# Mutating a nanobody against an eL8/eL30/eS12/Gadd45 domain protein

The target was a ribosomal protein eL8/eL30/eS12/Gadd45 domain-containing protein from Lactobacillaceae, possibly just one domain of it.

Target sequence: MKAQQQILQLLGIARRADKIVSGEAQVIRQLPQRKLKLVFLATDATPTAAKKINDKCQFYQVIVDQSFKRNELSQAIGMARSVVALTDEGFTRKILSLLKNNQENRSTRENGE

Starting nanobody (VHH): QVQLVESGGGLVQAGGSLRLSCTASGRSISTFTMAWFRQAPGKERDRVSAISLSGDDTWYHDSVKGRFTISRDNAKNTVYLQMNSLKPEDTAVYYCAAIGLSSGPLGYLIFYWGQGTQVTVSS

The site comprised a target helix carrying Asp55, Gln58 and Phe59, the following loop from Gln61 to Ser67, and a second helix around Leu96 to Gln103. CDR1 and CDR2 met the first helix, while CDR3 paired with the loop's backbone and reached both helices.

All structures and effects here were computed, and none was confirmed by experiment. Numbering is sequential along each chain, and residues below are the nanobody's unless labelled as the target's. Each mutant was compared with its parent, the best design at that point.

## Thr31Ile + Leu106His + Gly107Met

Thr31 in CDR1 and Gly107 in CDR3 made backbone hydrogen bonds to target Gln58 and Val64, respectively. Leu106 sat among target Ile63, Asp65, Leu96, Leu99 and Lys100.

The predicted effect was strongly negative, and no reliable binding mode emerged. Putting polar histidine into a largely hydrophobic patch was a plausible cause, though it was never tested alone.

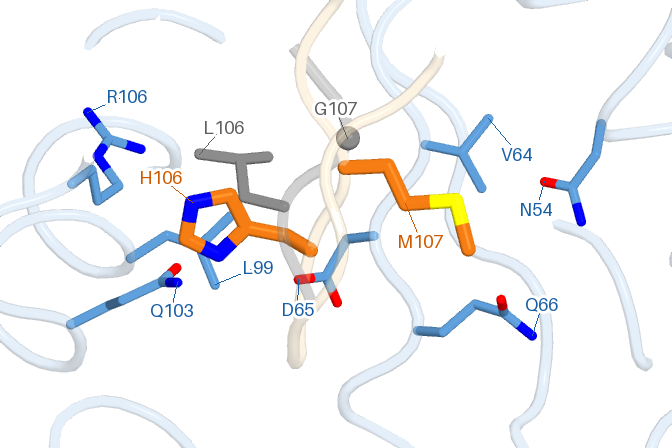
Leu106His and Gly107Met, with old side chains gray, new ones orange, and target residues including Val64, Gln66 and Leu99 blue. Throughout, dashed lines are the polar contacts of just the one model drawn; only those that persist from model to model count as bonds in the text.

## Tyr108Gly

Tyr108 in CDR3 rested against target Ile63 and Lys100. Glycine here was predicted to destabilize the complex severely, leaving the nanobody's placement uncertain. Removing the ring probably cost packing and made the loop more flexible.

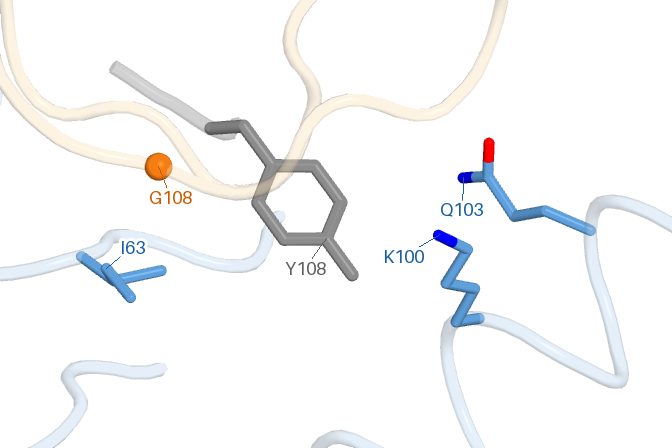
Tyr108Gly beside target Ile63, Lys100 and Gln103.

## Thr33Trp

Thr33 in CDR1 hydrogen-bonded to target Gln58 and lay against both it and target Phe59. Tryptophan was predicted to be highly damaging. No dependable complex formed in the model, perhaps because an indole could neither fit that space nor replace the threonine hydroxyl.

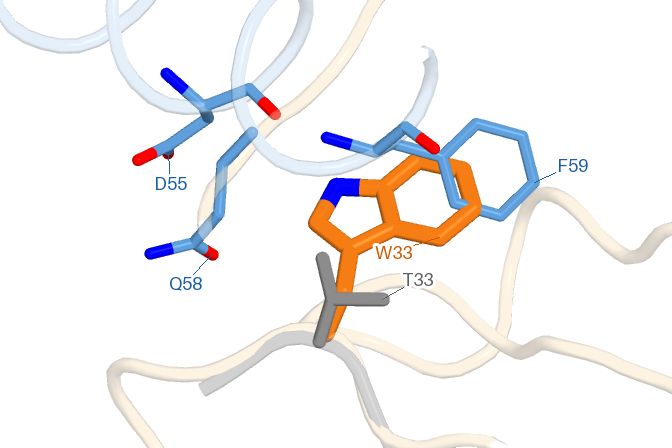
Thr33Trp laid onto the parent's pose, with target Asp55, Gln58 and Phe59.

## Leu101Phe

Leu101 in CDR3 contacted target Asn54 and Gln58. Phenylalanine was expected to enhance affinity greatly, and this mutant became the parent.

The ring kept both contacts and also reached target Cys57 and Val64, while Tyr108 gained a hydrogen bond to target Lys100. The larger side chain likely filled space between helix and loop that leucine had left open.

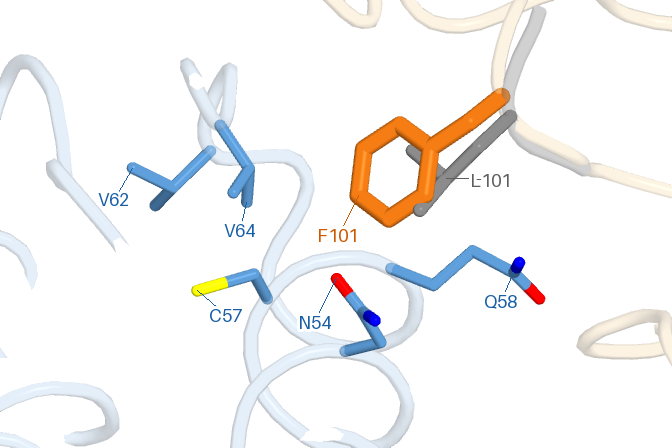
Leu101Phe among target Asn54, Cys57, Gln58, Val62 and Val64.

## Ile110Phe

Ile110 in CDR3 had no consistent contact with the target. Phenylalanine had a large negative predicted effect, and the nanobody could not be placed reliably. The contacts did not explain this, although a disturbed CDR3 conformation was one possibility.

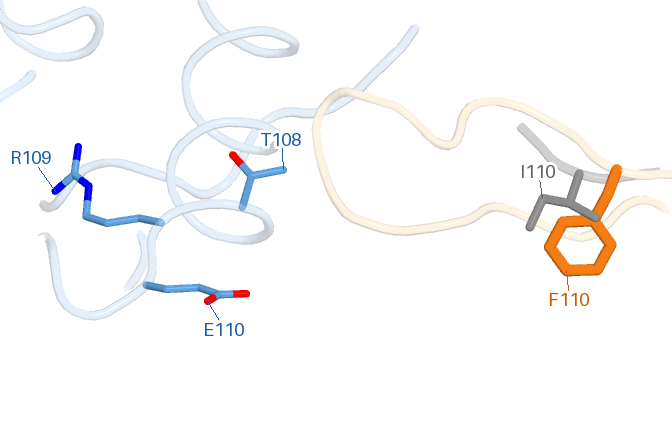
Ile110Phe with target Thr108, Arg109 and Glu110.

## Phe32Ala + Ile51Lys + Ser52Phe

Phe32 in CDR1 grazed target Gln58. In CDR2, Ile51 just reached target Phe59, and Ser52 packed against it. Together the changes were expected to reduce affinity sharply.

The nanobody shifted, with Phe52 meeting target Lys56 and Phe59, and Thr31 and Thr33 lost their hydrogen bonds to target Gln58. Extra packing around target Phe59 apparently could not compensate. Changing the probably inward-facing Phe32 and Ile51 may also have distorted the loops.

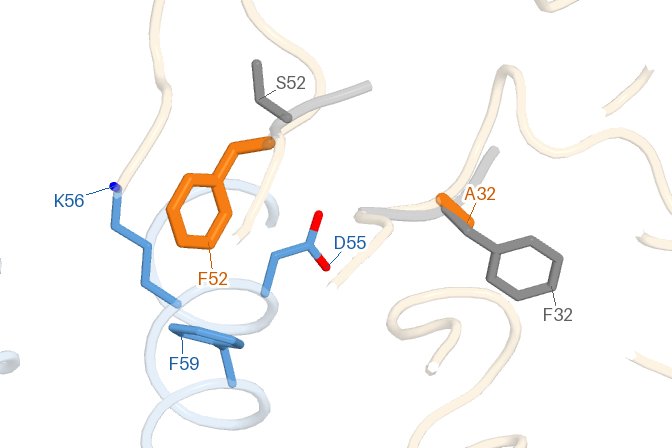
Ser52Phe and Phe32Ala, with the parent laid onto the new pose, near target Asp55, Lys56 and Phe59.

## Ser52Met + Gly100Gln + Leu109Gln

Ser52 lay against target Phe59. In CDR3, Gly100 brushed target Gln58, and Leu109 covered target Gln58 and Gln61. This combination was predicted to be very damaging.

The pose moved: Met52 contacted target Asp55, Lys56 and Phe59, Gln109 paired with the backbone of target Arg109, and Gln100 found no lasting partner. Thr31 and Thr33 lost their backbone bonds to target Gln58, suggesting that added bulk had displaced CDR1.

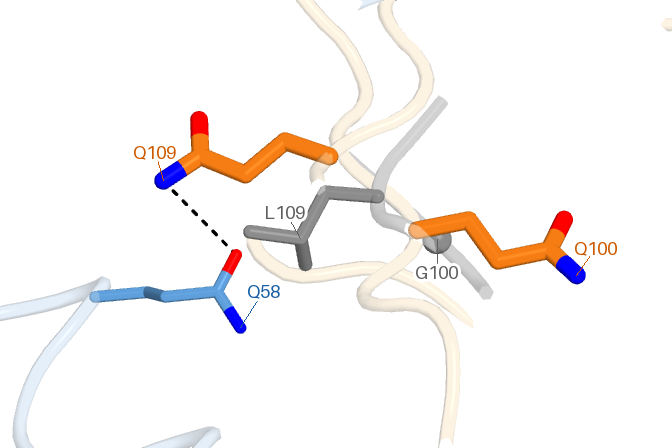
Leu109Gln and Gly100Gln near target Gln58, with the parent laid onto the new pose.

## Ile99Tyr + Phe101Val + Pro105Trp

Within CDR3, Ile99 lightly touched target Gln58 and Gln61, and Phe101 bridged helix and loop. Pro105 paired with the backbone of target Gln66 and leaned on target Ser67.

The mutant was predicted to destabilize the complex heavily and gave no trustworthy pose. Valine probably gave up the ring's packing, but either new aromatic residue could have contributed.

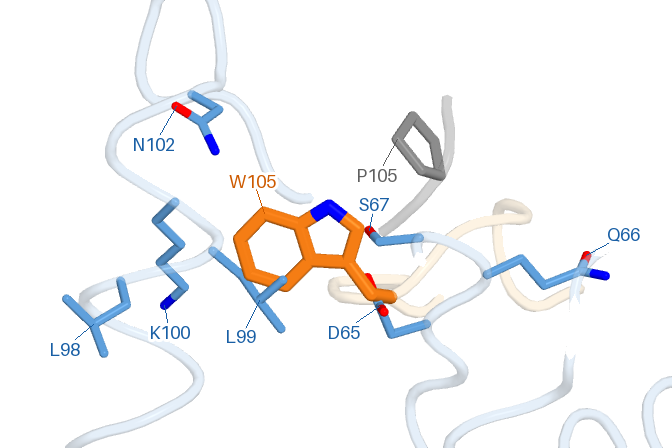
Pro105Trp laid onto the parent's pose, near target Asp65, Gln66, Ser67 and Leu99.

## Phe32Ser + Thr58Leu + Pro105Ser

Phe32 and CDR2's Thr58 made only glancing contact with target Gln58 and Phe59, respectively, while Pro105 met target Gln66 and Ser67. The changes were predicted to be tolerated without benefit, so the parent stayed.

Ser105 retained the backbone pairing and hydrogen-bonded to target Ser67. That pairing evidently did not require proline.

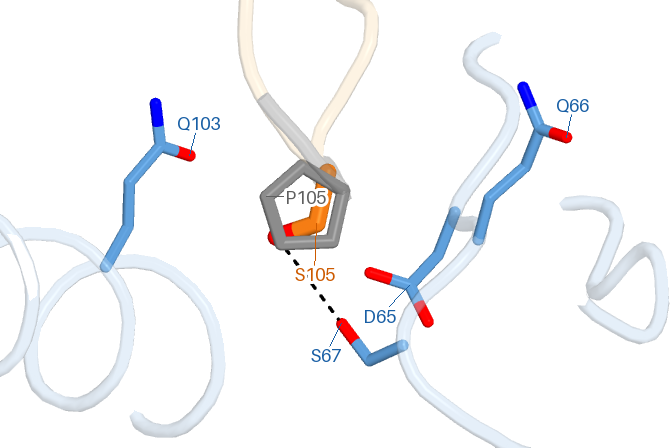
Pro105Ser beside target Asp65, Gln66, Ser67 and Gln103.

## Leu53Arg + Pro105Arg + Gly107Lys

Leu53 in CDR2 touched target Asp55 and made a backbone hydrogen bond to it. Pro105 and Gly107 paired with the backbones of target Gln66 and Val64. The predicted effect was positive, and all three changes were carried forward.

Arg53 formed a salt bridge with target Asp55. Both backbone pairings survived, Arg105 packed along target Gln66 and Ser67, and Lys107 added packing on target Val64 and a hydrogen bond to target Gln66. These gains seemingly outweighed placing Arg53 near target Lys51 and Arg105 near target Arg106.

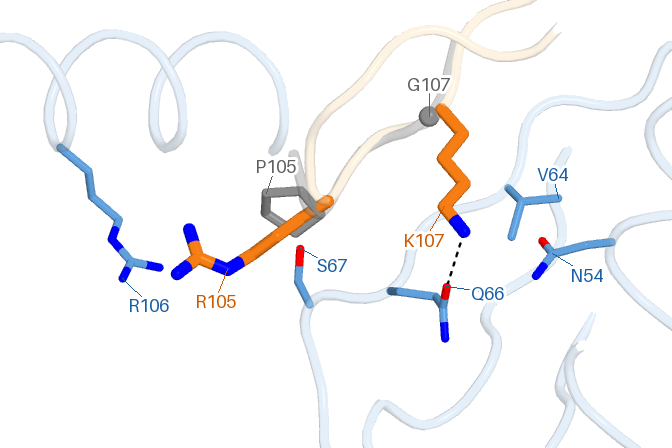
Pro105Arg and Gly107Lys with target Val64, Gln66, Ser67 and Arg106.

## Arg53Phe + Asp56Glu + Thr58Ile

In CDR2, Arg53 held its salt bridge to target Asp55, Asp56 had no regular partner, and Thr58 skimmed target Phe59. The set was predicted to be advantageous and became the parent.

Phe53 spread across target Lys51, Asn54, Asp55 and Gln58, and the longer Glu56 made a salt bridge with target Lys52, despite nearing target Asp55. Ser52 and Ser54 gained hydrogen bonds to that aspartate, while Ile58 stayed peripheral. CDR2 probably fitted the helix better, but no single change could be credited.

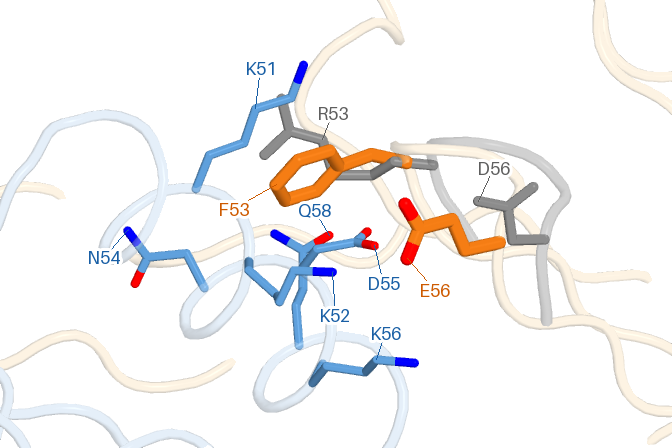
Arg53Phe and Asp56Glu against target Lys51, Lys52, Asp55 and Gln58.

## Arg105Tyr

Arg105 lay along target Gln66, Ser67 and the like-charged Arg106. Tyrosine was predicted to be neutral and was not kept.

It preserved the backbone pairing and added hydrogen bonds to target Gln103 and Glu110. The main chain therefore seemed to matter more here than extra side-chain contacts.

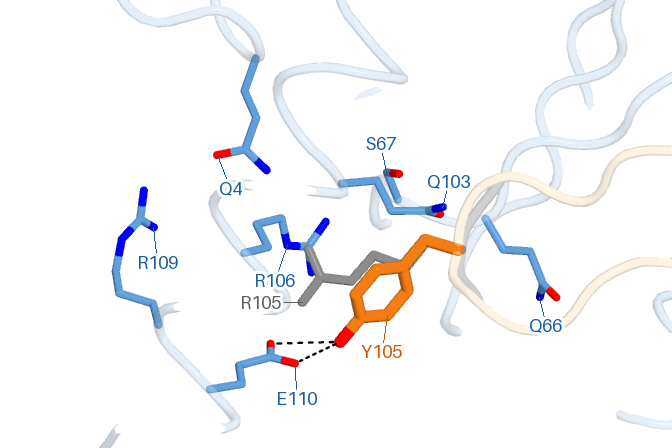
Arg105Tyr with target Gln66, Gln103, Arg106 and Glu110.

## Phe53Thr + Ile58Met + Arg105Gln

Phe53 covered the helix around target Asp55, Ile58 grazed target Phe59, and Arg105 paired with target Gln66. Expected affinity was essentially unchanged, and the parent remained.

Thr53 hydrogen-bonded to target Asp55 and Gln105 to target Arg106, with Met58 still marginal. Ser52 and Ser54 lost their bonds to target Asp55, which suggested that these were dispensable or had been compensated.

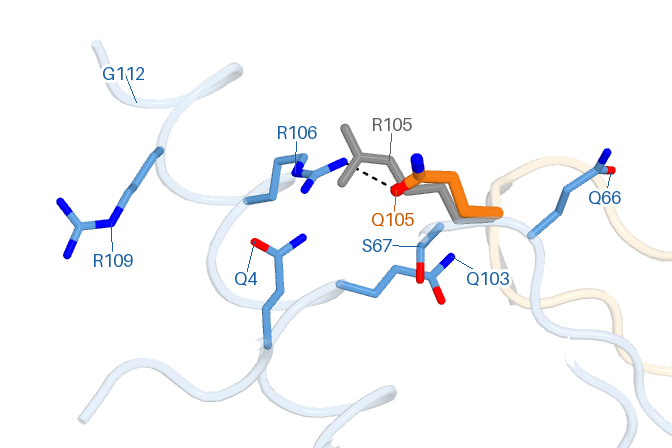
Arg105Gln near target Gln66, Ser67 and Arg106.

## Ser54Thr

Ser54 in CDR2 hydrogen-bonded to target Asp55. Threonine was predicted to be tolerated, with no gain, and was not adopted.

It kept that bonding, presumably because it also has a hydroxyl. Its added packing on target Lys51 and Asp55 made no evident difference.

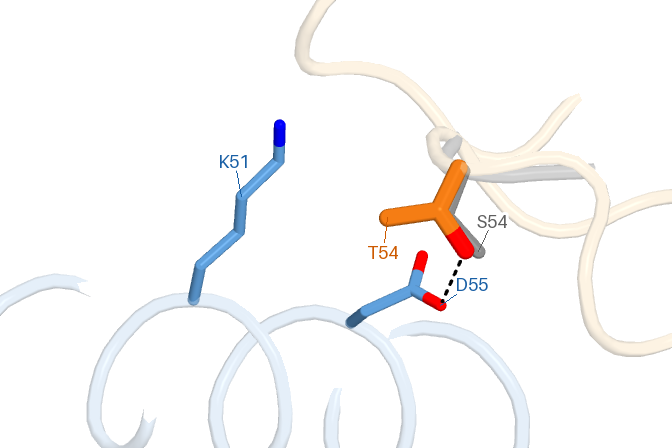
Ser54Thr beside target Lys51 and Asp55.

## Ala50Asp + Gly100Asn + Gly104Ile

Ala50 in CDR2 scarcely reached target Phe59. In CDR3, Gly100 brushed target Gln58, and Gly104 had no persistent contact. A steep reduction in affinity was predicted.

Asp50 packed against target Phe59, Asn100 hydrogen-bonded to target Gln58, and Ile104 remained unengaged. Ser52 lost its bond to target Asp55, but contacts alone explained little. Burying a charge beside an aromatic ring, or replacing glycines that let CDR3 bend, may have been costly.

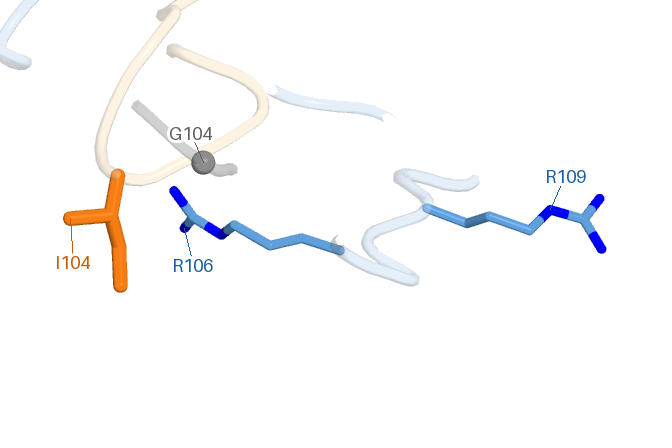
Gly104Ile with target Arg106 and Arg109.

## Thr31Gly + Phe32Ile + Ser54Asn

Thr31 made a backbone hydrogen bond to target Gln58, which Phe32 lightly touched, and Ser54 bonded to target Asp55. The predicted effect was large and negative.

Gly31 and Ile32 made only faint contact, Asn54 disengaged, and Ser52 and Phe53 lost hydrogen bonds to target Asp55. Since similar CDR2 losses had been tolerated earlier, a loosened CDR1 may have mattered more.

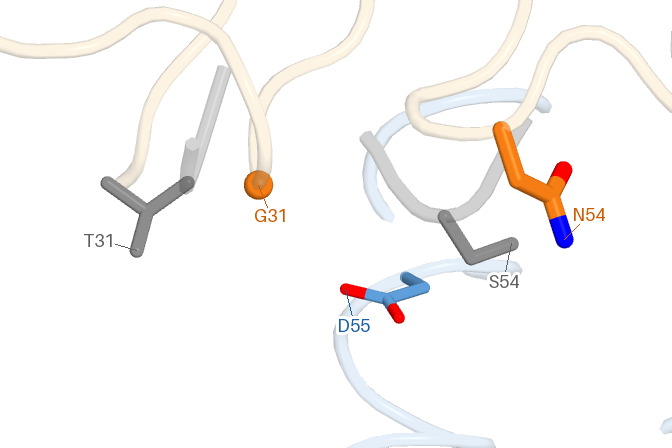
Thr31Gly and Ser54Asn with target Asp55.

## Phe53Met

Phe53 contacted target Lys51, Asn54, Asp55 and Gln58. Methionine was predicted neither to stabilize nor to destabilize the complex appreciably, so phenylalanine stayed.

Met53 still met target Asn54 and Asp55 and kept the backbone bond to the latter. An aromatic ring appeared unnecessary here.

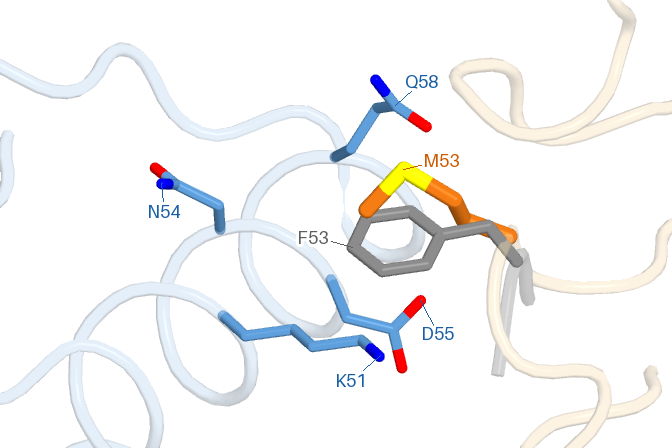
Phe53Met against target Lys51, Asn54, Asp55 and Gln58.

## Ser52Lys + Asp57Gln + Phe101Val

Ser52 touched target Asp55 and Phe59, CDR2's Asp57 formed a salt bridge with target Lys56, and Phe101 nestled against target Asn54, Cys57, Gln58 and Val64.

The mutant was predicted to be severely damaging, with no credible binding mode. Crowding at position 52, removal of the salt bridge and lost packing at 101 were all plausible causes that could not be separated.

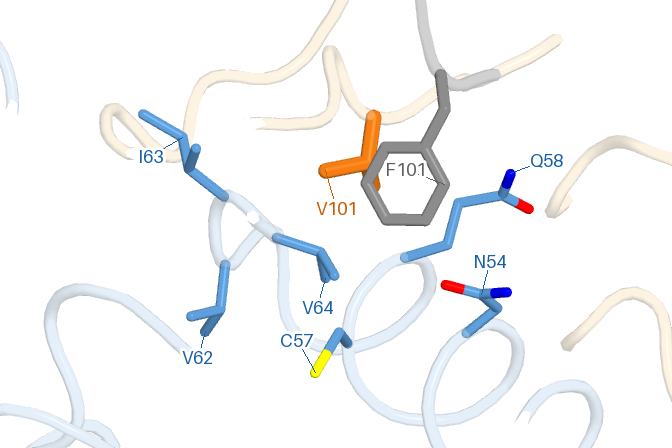
Phe101Val laid onto the parent's pose, among target Asn54, Cys57, Gln58 and Val64.

## The resulting design

The best design was Leu53Phe + Asp56Glu + Thr58Ile + Leu101Phe + Pro105Arg + Gly107Lys. Its interface was modelled with confidence, and it was expected to bind far better than the starting nanobody.

Final sequence: QVQLVESGGGLVQAGGSLRLSCTASGRSISTFTMAWFRQAPGKERDRVSAISFSGEDIWYHDSVKGRFTISRDNAKNTVYLQMNSLKPEDTAVYYCAAIGFSSGRLKYLIFYWGQGTQVTVSS

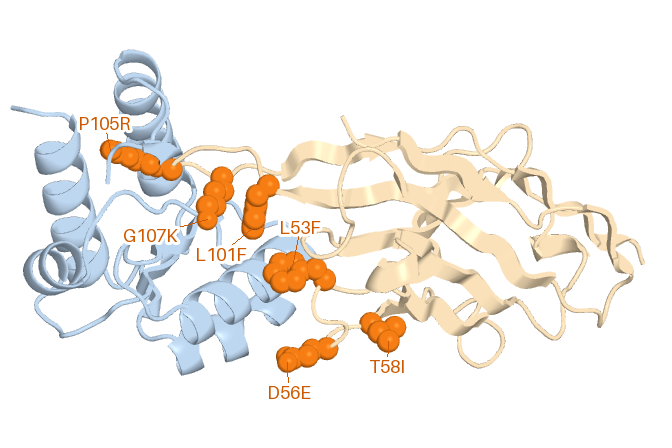
The whole final complex, with the target pale blue, the nanobody pale orange and side chains that differ from the start as orange spheres.

## What this target wants from a binder

The predictions favored a CDR3 that paired with the backbone of target Val64 and Gln66 and placed phenylalanine at position 101, the only change shown to help by itself. They also favored keeping Tyr108 against target Ile63 and, on evidence from combined changes, hydrophobic Leu106 and Leu109.

Along the first helix, they favored Thr31 and Thr33 bonding to target Gln58, a small residue at 52 beside target Phe59, and acidic residues at 56 and 57 facing target Lys52 and Lys56. Of these, only position 33 was tested alone. There was more freedom at 53, where methionine and threonine were tolerated, and at 105, which accepted serine, arginine, tyrosine and glutamine. Position 107 had room for lysine.

The predictions argued against tryptophan at 33, glycine at 108 and phenylalanine at 110. Every combination that enlarged Ser52, replaced Gly100 or put valine at 101 also fared badly, so those changes are best avoided too.